Client: What is the target, and where is its site?

Consultant: It is the small subunit of exodeoxyribonuclease 7 from Corynebacterium nuruki. The site is a largely helical surface with an adjoining loop near the N-terminus. All structures and outcomes here are computed, not measured.

Client: The target sequence is MTEPTQQQTFRPLDDLSYEQARDELVEVVKILELGQMSLDESLRYWERGEELAAYCGRYLDGASKKVEEALARRDGEGQGREQGPEQGQA

The starting nanobody, numbered sequentially along its chain, is QVQLVESGGGLVQVGGSLRLSCVVSGSIFDISSVGWYRQAPGKRREMVADIYSGGSTNYAGSVKGRFTISRDNAKKTSYLQMNNVKPEDTGVYYCRLGPPDNYWGQGTQVTVSS

The binder's I31, in CDR1, rests against the target's K30, I31 and L34. Does I31E reduce affinity?

Consultant: Yes, predicted affinity falls, and no reliable pose emerges. A charge probably suits this mostly hydrophobic patch poorly.

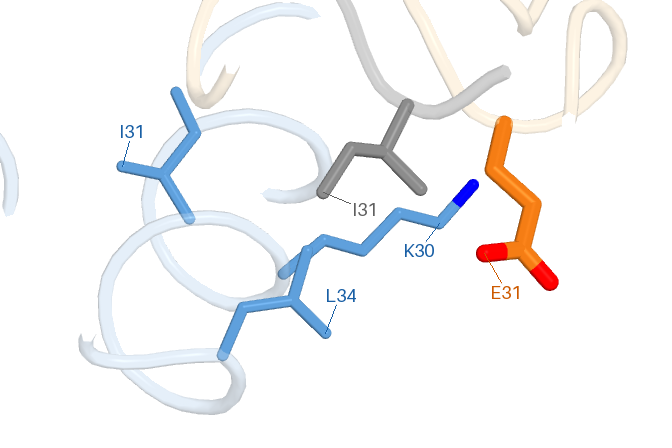
I31E beside target K30, I31 and L34, with the old side chain gray, the new one orange and target residues blue. Throughout, dashed lines are the polar contacts of just the one model drawn; only those that persist from model to model count as bonds in the text.

Client: In CDR2, G54 grazes the target's D23 and E27, while S56 touches Q20 and hydrogen-bonds to D23. What would you anticipate from I31N, G54R and S56H together?

Consultant: A predicted decline, with no dependable pose. Hydrophobic packing and serine's hydrogen bonding may both suffer, but no substitution can be singled out.

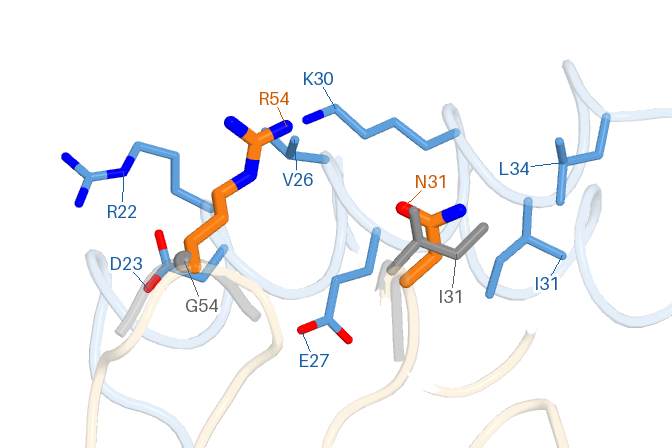
I31N and G54R, overlaid on the earlier pose, near target D23, E27, K30 and L34.

Client: S53 in CDR2 hydrogen-bonds to the target's E27, and R96 in CDR3 brushes its T9. Does combining S53E, S56D and R96L lose or gain affinity?

Consultant: It loses predicted affinity, and its placement is uncertain. New acids facing the target's E27 and D23 plausibly repel them, though the effects are inseparable.

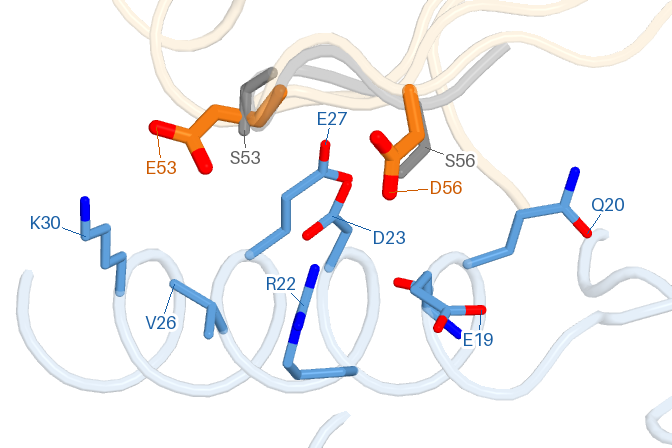
S53E and S56D, overlaid on the earlier pose, near target D23 and E27.

Client: Back at the binder's contact with K30, I31 and L34, does I31T leave binding unchanged?

Consultant: No, modelled binding goes down, without a convincing pose. Threonine branches like isoleucine but is probably too small and polar here.

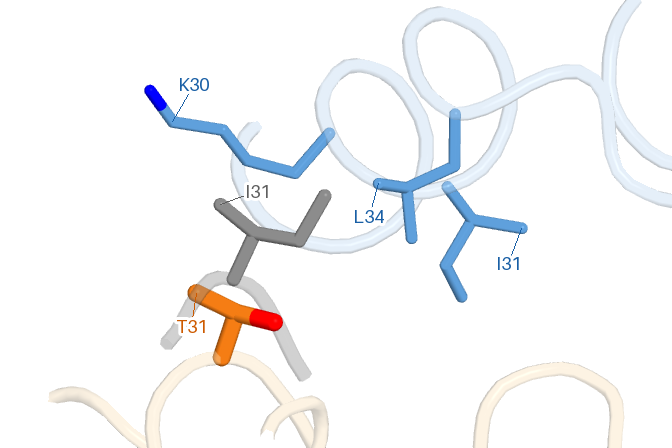
I31T beside target K30, I31 and L34.

Client: Does I31L, against the same patch, reduce affinity?

Consultant: No, predicted affinity seems steady. Leucine packs only against the target's L34, yet its hydrophobic bulk apparently suffices. The starting design remains the running best.

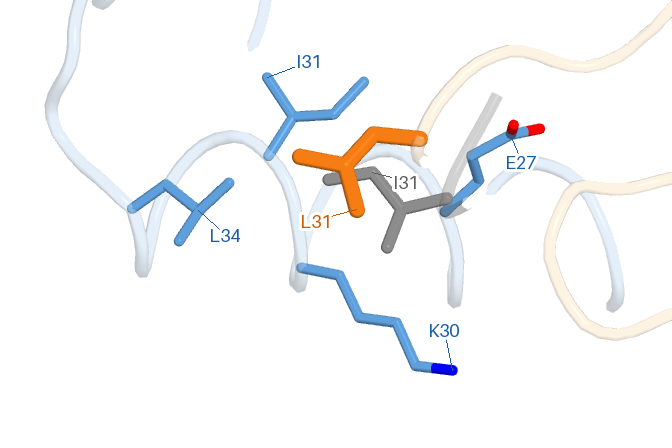
I31L near target K30, I31 and L34.

Client: T57 in CDR2 makes a backbone hydrogen bond to the target's Q20. What do you expect from T57Q?

Consultant: A predicted improvement, making this the running best. Glutamine keeps the same backbone bond, so the contacts do not explain the gain.

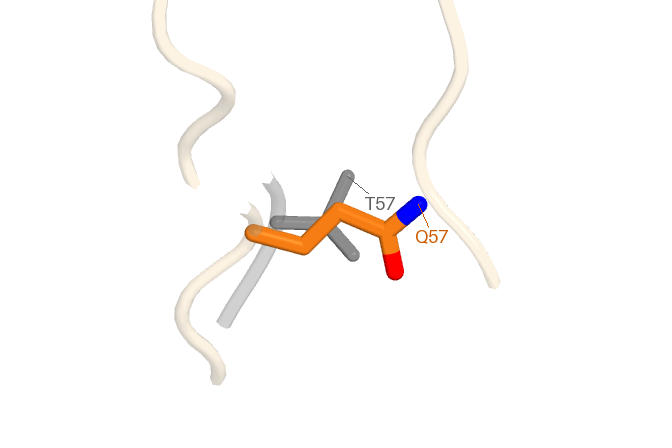
T57Q, with no target residue close enough to draw.

Client: Does S53N, changing the serine bonded to the target's E27, lose or gain against that running best?

Consultant: It loses predicted affinity and finds no trustworthy pose. Asparagine can hydrogen-bond too, but this spot may only fit something as short as serine.

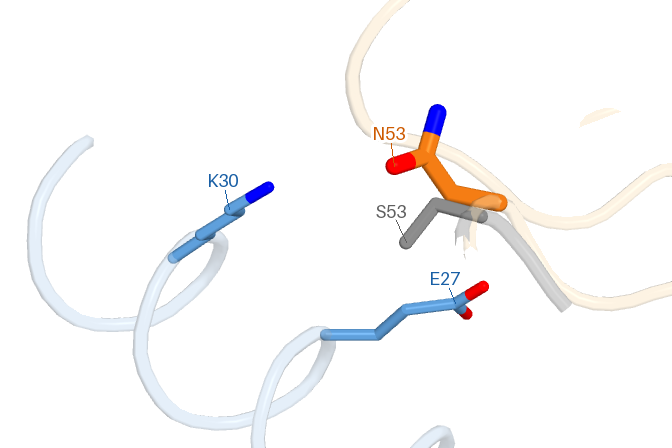
S53N near target E27 and K30.

Client: Y52 in CDR2 lies across the target's Q20, D23, E24 and E27, and now hydrogen-bonds to R11 and E24. Does Y52T leave binding unchanged?

Consultant: No, computed binding drops, and the pose is unresolved. Threonine probably cannot cover the helix surface that the ring does.

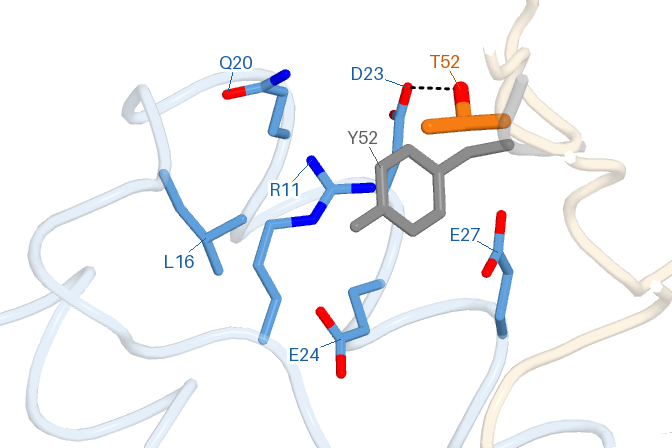
Y52T among target R11, Q20, D23, E24 and E27.

Client: N58 in CDR2 leans on the target's R11. Does N58D reduce affinity?

Consultant: No, predicted affinity rises, and the substitution is kept. Aspartate forms a salt bridge with R11, which likely outweighs the loss of Y52's hydrogen bond to the target's E24.

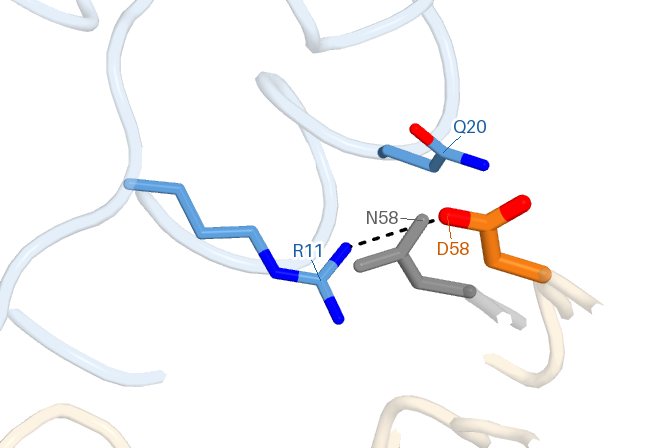
N58D near target R11 and Q20.

Client: S56 touches the target's E19 and Q20 and hydrogen-bonds to D23. What would S56G do?

Consultant: I expect a large decline, with no credible pose. Glycine removes the hydroxyl that engages D23 and may also loosen the loop.

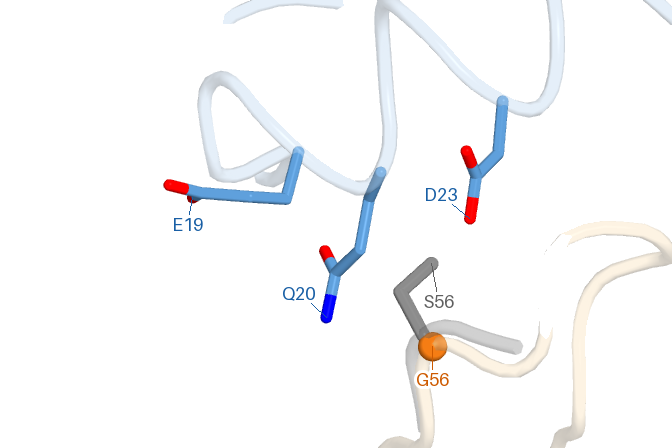
S56G, overlaid on the earlier pose, near target E19, Q20 and D23.

Client: P100 in CDR3 sits against the target's Y45. Is P100A a loss or a gain?

Consultant: A predicted gain, and it is carried forward. Alanine contacts both F10 and Y45. The binder's D101 adds a backbone hydrogen bond to the target's T9, and N102 reaches Q8, although P99 leaves E27. Removing proline's constraint may let CDR3 settle against the target's loop.

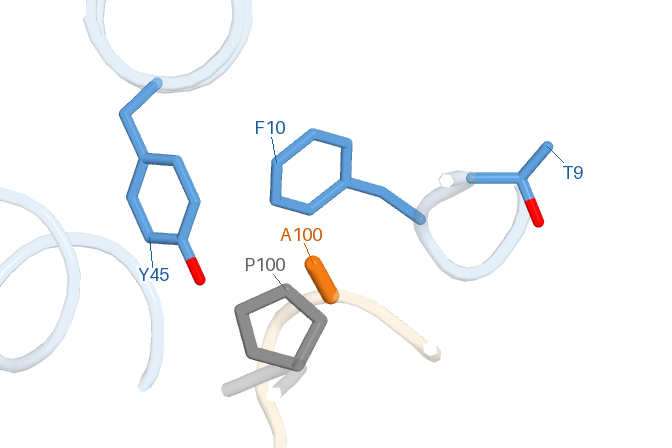
P100A near target T9, F10 and Y45.

Client: S32 in CDR1 skims the target's E27 and I31. Y52 bonds to R11 and covers Q20, D23 and E24, while Y103 in CDR3 has no lasting contact. Do S32R, Y52F and Y103F together leave binding unchanged?

Consultant: No, modelled binding goes up, giving a new running best. Arginine lies against the target's I31 and hydrogen-bonds to Y45. Phenylalanine at 52 keeps the packing without the R11 bond, and F103 remains uninvolved. D101 loses a hydrogen bond to T9, and N102 leaves Q8. Arginine's reach may help, but the credit cannot be divided.

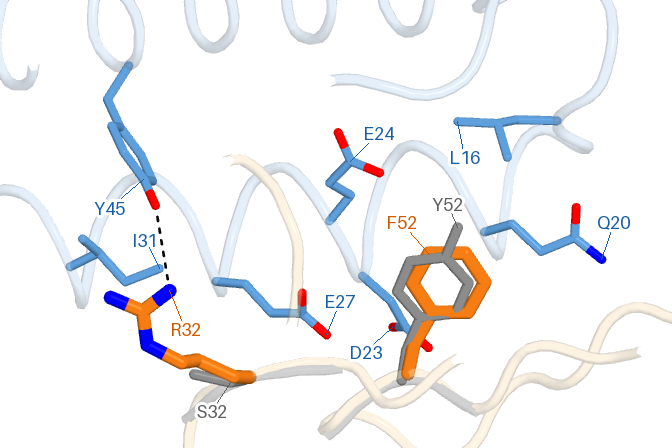
S32R and Y52F near target Q20, D23, E24, I31 and Y45.

Client: R32 holds the target's I31 and Y45, its neighbor S33 makes a backbone hydrogen bond to E27, and A100 touches F10. Do R32S, S33R and A100V together reduce affinity?

Consultant: Yes, predicted affinity falls sharply, leaving no reliable pose. Losing arginine's contacts or adding bulk at 33 or 100 could each contribute.

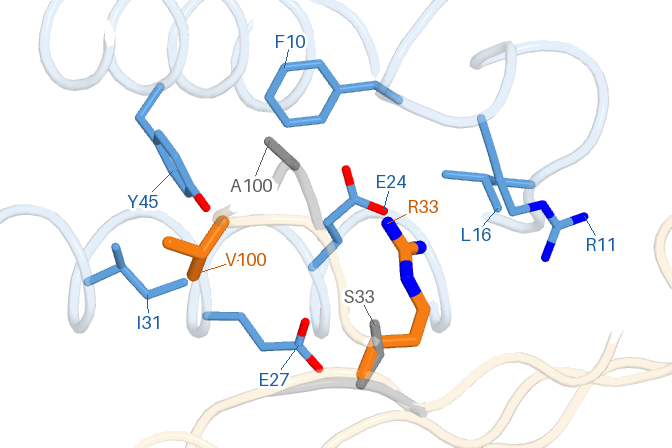
S33R and A100V, overlaid on the earlier pose, near target F10, R11, E24 and E27.

Client: What would you anticipate from S33R alone, at that backbone contact with E27?

Consultant: A large predicted decline. Arginine keeps the bond and forms a salt bridge with the target's E24, but comes close to its positive R11. Repulsion or crowding probably outweighs the bridge, and could also account for the previous candidate.

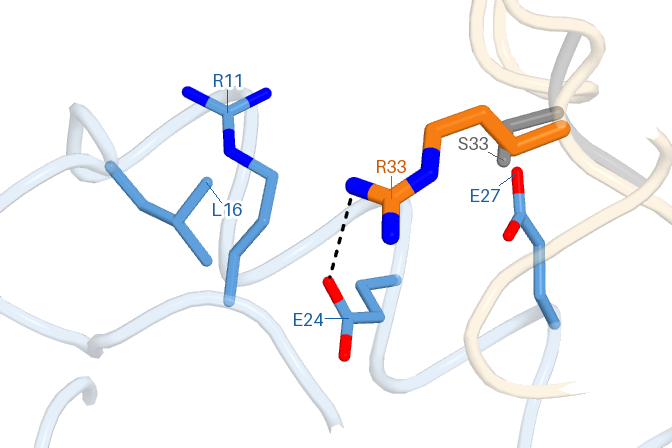
S33R near target R11, E24 and E27.

Client: D58 forms a salt bridge with the target's R11 and touches Q20. Does D58Y lose or gain affinity?

Consultant: It loses, by prediction. Tyrosine packs against E19 and Q20 and hydrogen-bonds to D23 and the E19 backbone. The binder's S33 and P99 gain contacts too, but the R11 bridge disappears, S53 loses its bonds to E27, and F52 leaves Q20. The new contacts apparently cannot replace those anchors.

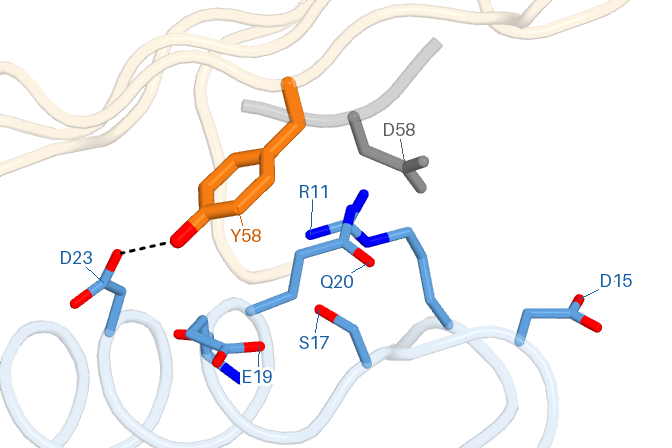
D58Y near target R11, E19, Q20 and D23.

Client: R32 engages the target's I31 and Y45, S53 bonds to E27, and N102 in CDR3 now has no stable contact. Do R32W, S53N and N102P together leave binding unchanged?

Consultant: No, computed binding drops steeply, with no convincing pose. S53N was unfavorable alone and likely contributes, while the other substitutions' effects remain unknown.

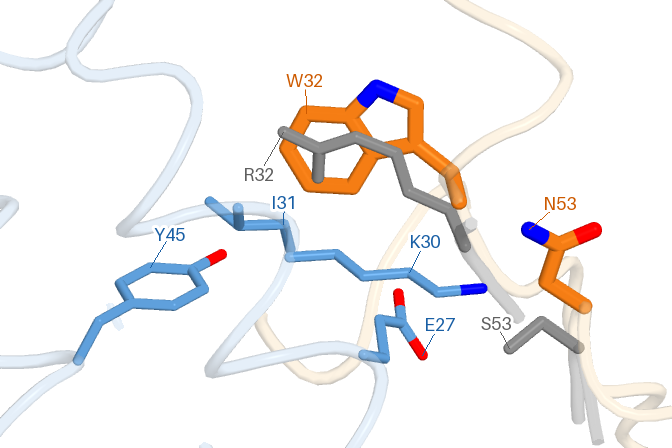
R32W and S53N, overlaid together near target E27, K30, I31 and Y45.

Client: G54 only grazes the target's D23 and E27. Does G54L reduce affinity?

Consultant: No, predicted affinity is about the same, so the running best stands. Leucine packs against D23 and V26, while R32 loses its hydrogen bond to the target's Y45. These effects may cancel.

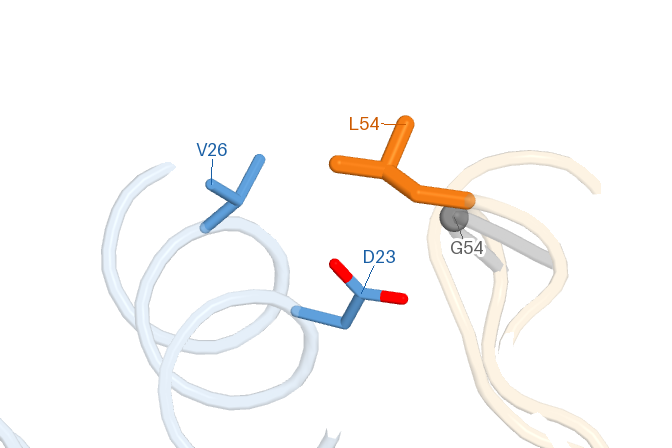
G54L beside target D23 and V26.

Client: Which design is best overall?

Consultant: The candidate carrying S32R, Y52F, T57Q, N58D, P100A and Y103F. It is predicted to bind far better than the start, with a confidently modelled interface. Its sequence is QVQLVESGGGLVQVGGSLRLSCVVSGSIFDIRSVGWYRQAPGKRREMVADIFSGGSQDYAGSVKGRFTISRDNAKKTSYLQMNNVKPEDTGVYYCRLGPADNFWGQGTQVTVSS

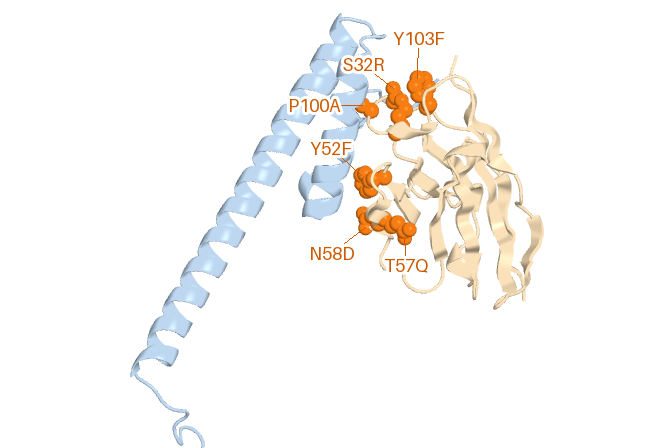
The final complex, with the target pale blue, the binder pale orange and side chains that differ from the start as orange spheres.

Client: What does this target want from a binder?

Consultant: The predictions favor a bulky hydrophobic side chain at binder position 31, against the target's K30, I31 and L34, and an aromatic ring at 52, across Q20, D23 and E24. They favor serines at 53 and 56 for hydrogen bonding to E27 and D23, and aspartate at 58, joining the binder's D50 in pairing with the target's R11.

Alanine is preferred to proline at 100, beside the target's F10, and glutamine to threonine at 57, for unclear reasons. Arginine at 32 reaches the target's Y45, though its support comes only from combined substitutions.

The predictions argue against polar residues at 31, arginine at 33, threonine at 52, asparagine at 53, glycine at 56 and tyrosine at 58. Acids facing the target's D23 and E27 also look risky.